Engineer: The target is a barstar (barnase inhibitor) domain-containing protein from Eubacteriales.

Target sequence: MKKTKEMIIDVADERYLYGFYELLIKQLELPNTTGRNLDGIDDFLEEPWEEDRVVRFINVSKTNDDIRNEIKDVIRMFEHVKEFQNRCGNKFTWTVEQ

Starting minibinder: DIREQLEEAIEILKELLEEDPDDQDLQVIIIFAKQLLNELDNGADEEELEAVKKDVKNIEVLSDADKKMLIDFVEKVIAHQ

Predicted structure:
Amino acid sequence: MKKTKEMIIDVADERYLYGFYELLIKQLELPNTTGRNLDGIDDFLEEPWEEDRVVRFINVSKTNDDIRNEIKDVIRMFEHVKEFQNRCGNKFTWTVEQ
Amino acid sequence: DIREQLEEAIEILKELLEEDPDDQDLQVIIIFAKQLLNELDNGADEEELEAVKKDVKNIEVLSDADKKMLIDFVEKVIAHQ
Repeated sequence: MKKTKEMIIDVADERYLYGFYELLIKQLELPNTTGRNLDGIDDFLEEPWEEDRVVRFINVSKTNDDIRNEIKDVIRMFEHVKEFQNRCGNKFTWTVEQ
Repeated sequence: DIREQLEEAIEILKELLEEDPDDQDLQVIIIFAKQLLNELDNGADEEELEAVKKDVKNIEVLSDADKKMLIDFVEKVIAHQ
């Protein structure tokens, strides 16, 4: 039985897209060479994992609309990652917590 | 139209990035340009735009030349207001 890795994206103090992408790359445990855009992140996430993963976006009500809108775009990319990882036998899920 | 100029600049920067997708300066410049566009669409006032200039100065990955270019553009946006 695979263990599930929990990844927490706490956006309470994020106000700008640059800081948000730095946080995202760090908390998703991606290399420092990861492109600071959705395509760059997607490239690394669409590699077979050895585990299931859940991402929790927390304190979403405490940030601004720019960050909340960017989270929507990240989740749209996450849907593609979910389809890829499902074909590899891995579950990928997420929650958006106010 | 300053908003249209910014949108055009973003498209040009994305084309340049396609030639070298690993260029982290370009990646960050595009992120900042999108942030500035969002601030314009949200009706950011001069005080908010001045804060954006301060944030540009703190972006460690950007060269001094890139920081100056971004700051000069924000100043152009402020003058347009």

Analyst: Every structure and binding effect discussed here is inferred by computation, not measured.

Engineer: Compared with the starting design, does p.Asp55Met improve predicted binding?

Analyst: Yes, greatly. The starting design has no reliable modelled placement, whereas Met55, in the binder's third helix, rests against the target's Tyr16 and Tyr18. A flexible, nonpolar side chain probably suits these rings better than a charged one. This becomes the incumbent.

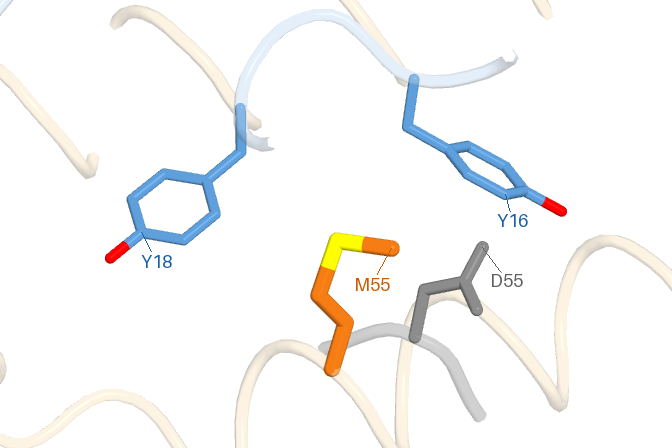
The p.Asp55Met change with target Tyr16 and Tyr18, showing the old side chain in gray, the new in orange and target residues in blue. In every panel, a dashed line is a polar contact in that particular model; the description keeps to bonds found in a majority of the models.

Engineer: Is p.Lys34Glu something I'd regret ordering?

Analyst: Probably; predicted binding gets much worse. Lys34, in the binder's second helix, touches target Leu17 and forms a salt bridge with target Glu70. With glutamate there, the complex becomes uncertain, plausibly because attraction turns into repulsion. Lysine stays.

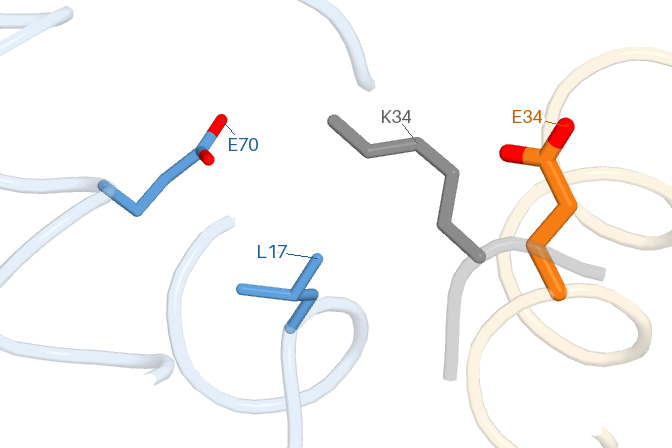
The p.Lys34Glu change with target Leu17 and Glu70.

Engineer: Should I expect p.Gln35Glu to boost binding?

Analyst: No, expect a steep decline. Gln35, on the same helix, lies against target Tyr16 and hydrogen-bonds to the backbone of target Leu17. The variant finds no dependable position. Glutamate has nearly the same shape, so its charge or the missing amide hydrogen-bond donor is the likely problem.

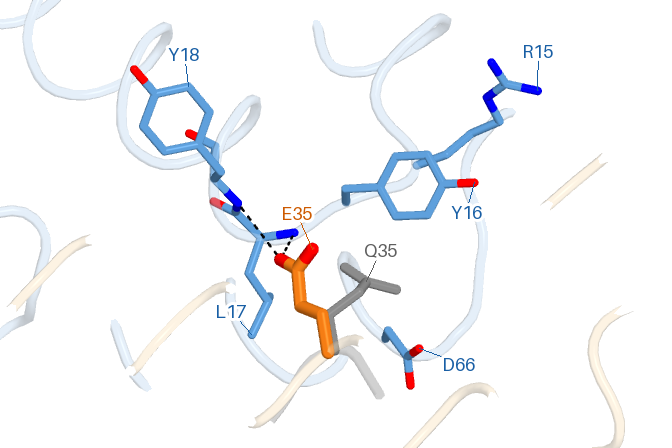
The p.Gln35Glu change with target Tyr16, Leu17 and neighbouring residues.

Engineer: Sort p.Gln27Lys into one of three bins: stronger binder, weaker binder or no change.

Analyst: Predicted to be a far weaker binder. Gln27, earlier in the second helix, meets a target loop, touching Gly35 and hydrogen-bonding to the backbone of Arg36. With lysine, the docking is unresolved. I suspect its longer, charged side chain cannot reproduce the amide's bond.

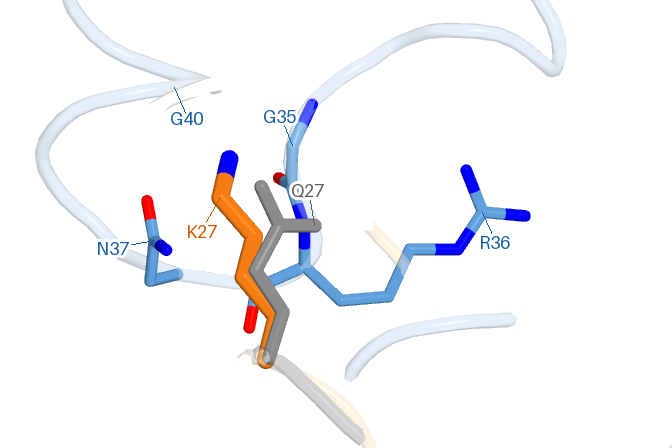
The p.Gln27Lys variant overlaid on the earlier pose, with target Gly35, Arg36 and Asn37.

Engineer: Against the incumbent, does p.Ile31Phe improve predicted binding?

Analyst: No, it declines sharply. Ile31, in the binder's second helix, nestles among target Leu17, Tyr18, Tyr21 and Arg36. Phenylalanine is also hydrophobic, yet leaves no trustworthy complex. Its rigid ring may be the wrong size and shape for that space.

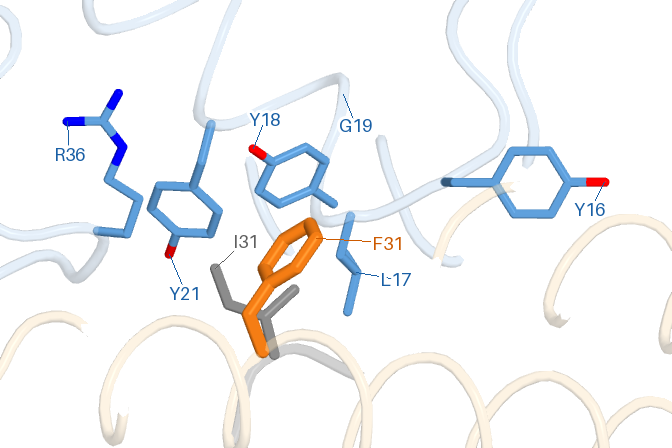
The p.Ile31Phe variant overlaid on the earlier pose, with target Leu17, Tyr18, Tyr21 and Arg36.

Engineer: Would I regret ordering p.Gln27Leu?

Analyst: Probably; predicted binding falls a long way, and the binder's placement becomes doubtful. Leucine is uncharged but cannot hydrogen-bond to the target's Arg36 backbone. That suggests lysine's trouble here goes beyond its charge.

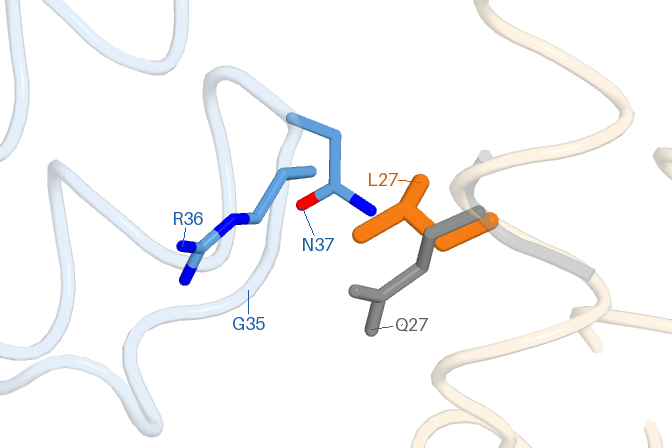
The p.Gln27Leu variant overlaid on the earlier pose, with target Gly35, Arg36 and Asn37.

Engineer: Should I expect a boost from p.Ile31Asn?

Analyst: No, expect a large drop, with no credible docked arrangement. Asparagine is close to isoleucine in size but polar. Beside the target's Leu17 and tyrosine rings, it would likely shed water without finding good hydrogen-bond partners.

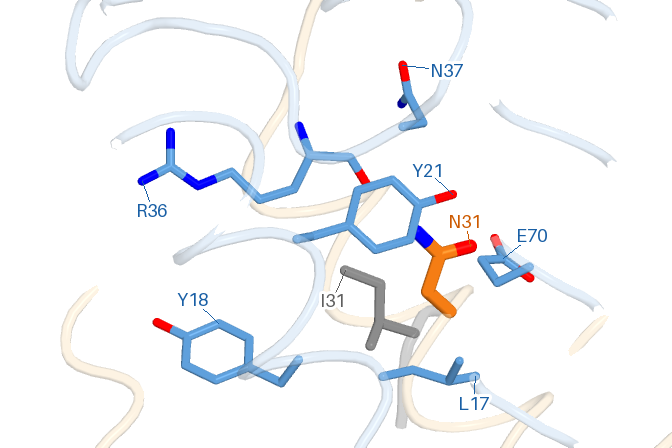
The p.Ile31Asn variant overlaid on the earlier pose, with target Leu17, Tyr18, Tyr21 and Arg36.

Engineer: Which bin for p.Ile31Val: stronger, weaker or no change?

Analyst: Weaker, by prediction. Valine, one carbon smaller, still touches target Leu17 and Tyr18 but no longer reaches Tyr21 or Arg36. Binder Gln24 loses its hydrogen bonds to the backbone of target Thr33 and Thr34, binder Val52 leaves target Tyr16, and binder Glu39 approaches the similarly charged target Asp66. Underfilling this spot seems to shift the whole interface.

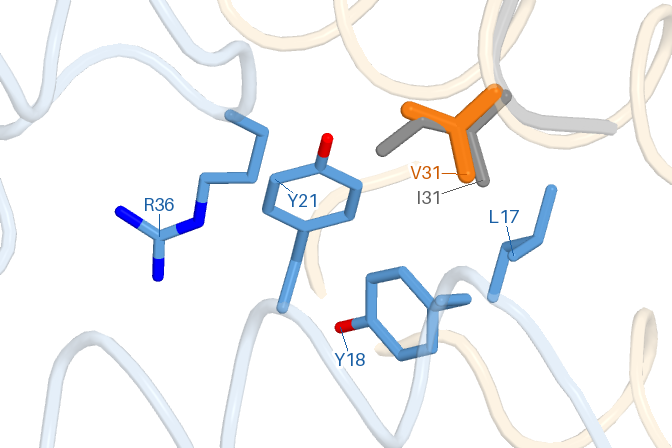
The p.Ile31Val change with target Leu17, Tyr18, Tyr21 and Arg36.

Engineer: Does p.Gln27Ile improve on the incumbent's predicted binding?

Analyst: No, it declines heavily, and the model cannot settle on a placement. Like leucine, isoleucine offers the target's Gly35 and Arg36 only hydrocarbon, which apparently cannot replace glutamine's backbone hydrogen bond.

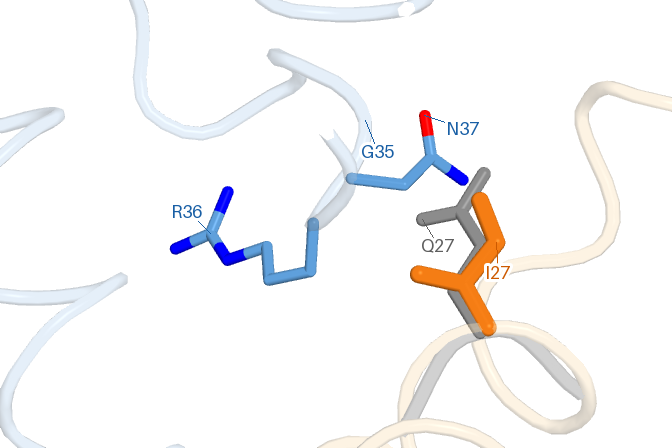
The p.Gln27Ile variant overlaid on the earlier pose, with target Gly35, Arg36 and Asn37.

Engineer: Is p.Asn38Lys an order I'd regret?

Analyst: Probably; predicted binding gets worse. Asn38, in the binder's second helix, touches target Asp66. Lysine keeps that contact and reaches target Leu17, but binder Lys34 loses its salt bridge to target Glu70. Binder Gln24's bonds to the target loop also go, and binder Glu39 nears target Asp66. The local gain appears to cost more elsewhere.

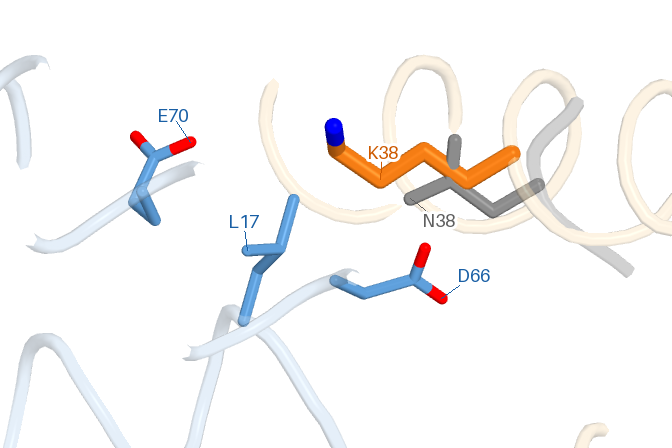
The p.Asn38Lys change with target Leu17, Asp66 and Glu70.

Engineer: Should I expect p.Gln27Phe to strengthen binding?

Analyst: No, expect a major decline. The contacts with target Gly35 and Arg36 give way to an uncertain complex. An aromatic ring adds surface but, like the other replacements, lacks the amide that seems to secure this loop.

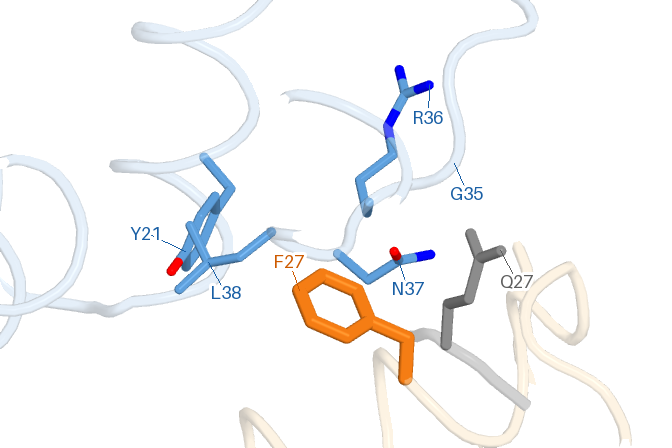
The p.Gln27Phe change with target Tyr21, Gly35, Arg36 and Asn37.

Engineer: Sort p.Gln35Leu: stronger, weaker or no change?

Analyst: Much weaker in the prediction, with no clear docking. Leucine might suit the target's Tyr16 ring, but cannot bond to its Leu17 backbone. Together with the glutamate result, this points to a need for a neutral amide.

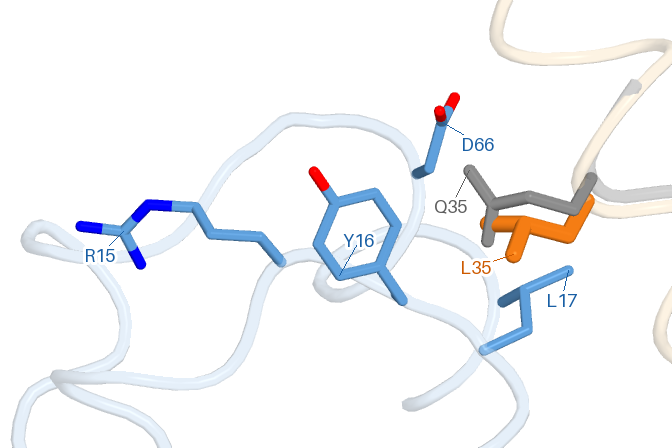
The p.Gln35Leu variant overlaid on the earlier pose, with target Tyr16, Leu17 and neighbouring residues.

Engineer: Compared with the incumbent, does p.Met55Trp improve predicted binding?

Analyst: No, it drops substantially. Tryptophan touches target Tyr16 and Tyr18 as methionine does. However, binder Val52 loses target Tyr16, binder Gln24 loses its bond to target Thr33, and binder Glu39 moves near target Asp66. The bulky ring may nudge the binder out of position, so methionine stays.

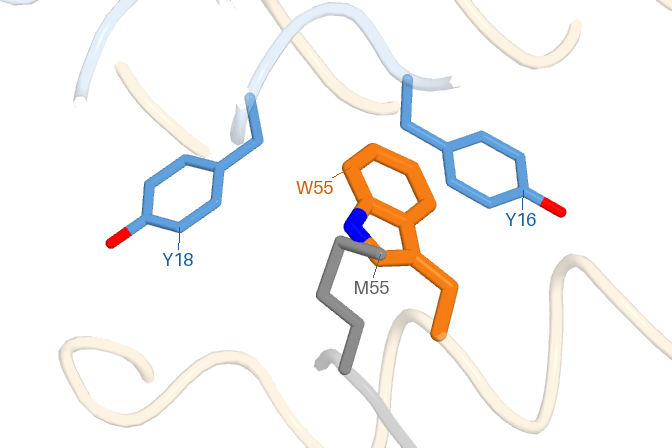
The p.Met55Trp change with target Tyr16 and Tyr18.

Engineer: Would I regret ordering p.Ile59Val?

Analyst: No, it improves predicted binding. This position lies in a binder loop after the third helix, and both side chains touch target Tyr18. The smaller one may fit more comfortably, though the contacts don't explain the gain. The incumbent now carries Met55 and Val59.

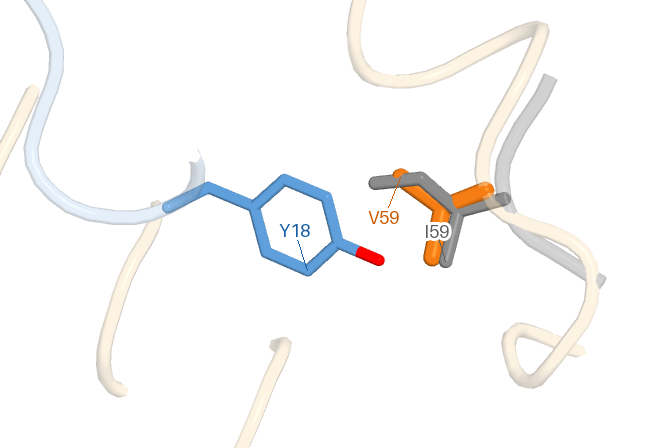
The p.Ile59Val change with target Tyr18.

Engineer: On this background, should I expect p.Gln27Ile to boost binding?

Analyst: No, expect a severe decline. This time isoleucine does sit against target Gly35, Arg36 and Asn37, but without the backbone hydrogen bond. Binder Gln24 loses its bonds to target Thr33 and Thr34, and binder Ile31 loses target Tyr21. Merely touching the loop seems insufficient.

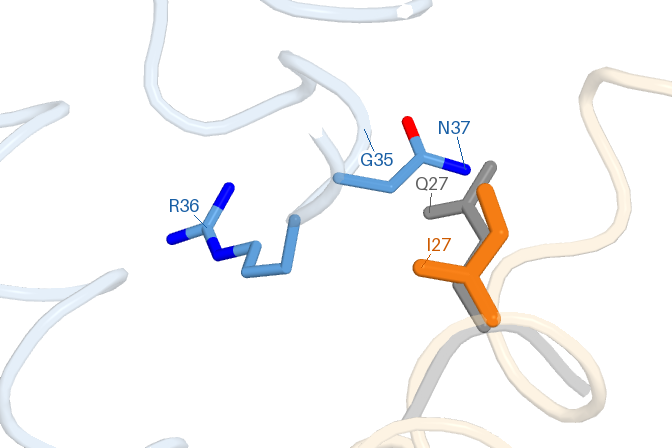
The p.Gln27Ile change with target Gly35, Arg36 and Asn37.

Engineer: Which bin does p.Glu48Asp belong in: stronger, weaker or no change?

Analyst: A stronger binder, as modelled. Glu48, in the binder's third helix, only grazes target Tyr16, while aspartate lies against it and forms a hydrogen bond. Binder Ala51 also gains contact with that tyrosine, and binder Val28 with target Arg36. The charge is unchanged, so the shorter reach probably places the carboxylate better. Asp48 joins the incumbent.

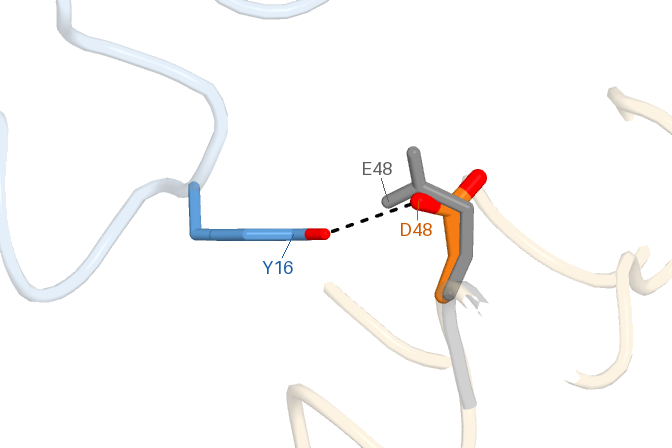
The p.Glu48Asp change with target Tyr16.

Engineer: Against that incumbent, does p.Asn42Arg improve predicted binding?

Analyst: No, it declines. Asn42, late in the binder's second helix, hydrogen-bonds to target Asp66. Arginine makes a salt bridge there instead, and binder Lys34 gains contact with target Leu17 and a bridge to target Asp73. But binder Asp48 and Ala51 both lose target Tyr16, which appears to outweigh the new charge pairs. Asparagine stays.

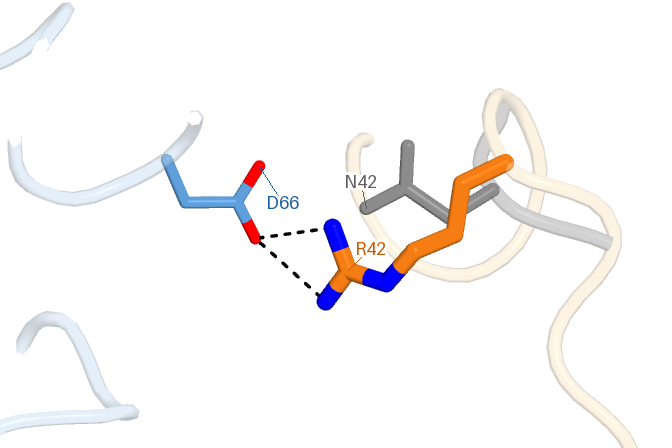
The p.Asn42Arg change with target Asp66.

Engineer: Is p.Ile31Ser something I'd regret ordering?

Analyst: Probably; predicted binding gets far worse, and the complex is no longer well defined. Small, polar serine presumably cannot fill isoleucine's place among target Leu17, Tyr18, Tyr21 and Arg36.

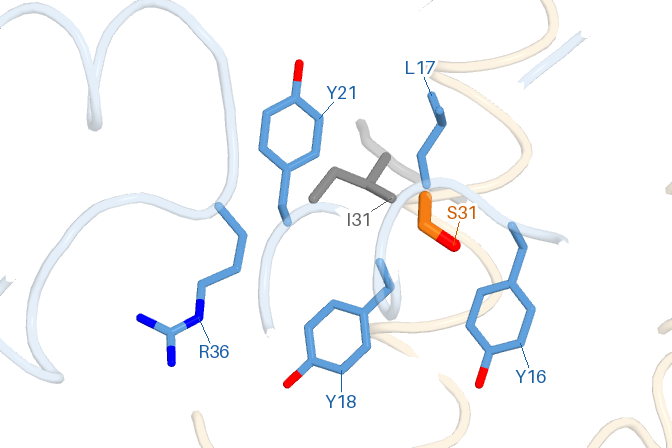
The p.Ile31Ser change with target Leu17, Tyr18, Tyr21 and Arg36.

Engineer: Which design comes out best overall?

Analyst: The one carrying p.Asp55Met, p.Ile59Val and p.Glu48Asp. It is predicted to bind far better than the start, with a confidently modelled interface.

Final sequence: DIREQLEEAIEILKELLEEDPDDQDLQVIIIFAKQLLNELDNGADEEDLEAVKKMVKNVEVLSDADKKMLIDFVEKVIAHQ

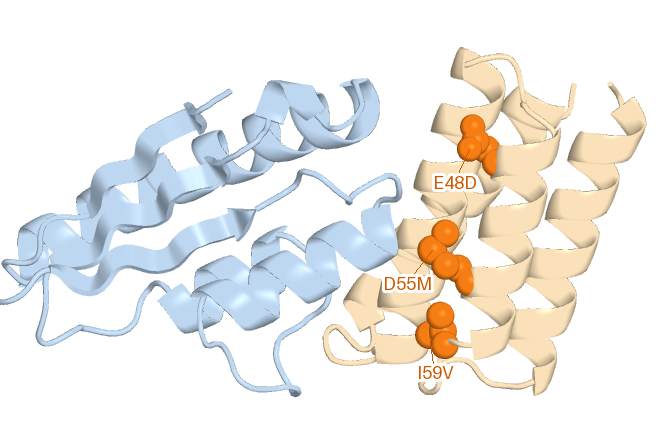
The whole final complex, with the target pale blue, the binder pale orange and side chains that differ from the start as orange spheres.

Engineer: What does this target want from a binder?

Analyst: The predictions favor a closely fitted hydrophobic centre with neutral amides around it. Binder position 31 needs isoleucine's size and shape against target Leu17, Tyr18, Tyr21 and Arg36; smaller, aromatic and polar replacements all fare worse. Binder Gln27 and Gln35 should keep their hydrogen bonds to the target backbone. Binder Gln24 also bonds to backbone, at target Thr33 and Thr34, though no trial changes it.

Around target Tyr16, the models favor a short hydrogen-bonding aspartate at binder position 48 and flexible methionine at 55, supported by Ala51 and Val52. Target Tyr18 is covered by binder Val28, Phe32 and Val59. On the acidic side, keep binder Lys34 opposite target Glu70, and binder Asn38 and Asn42 beside target Asp66.

Avoid negative charge at binder positions 34, 35 and 55, large rings at 27, 31 and 55, and hydrocarbon in place of the tested glutamines. Long positive side chains at 38 or 42 look attractive beside an aspartate, but are predicted to cost more across the interface than they gain.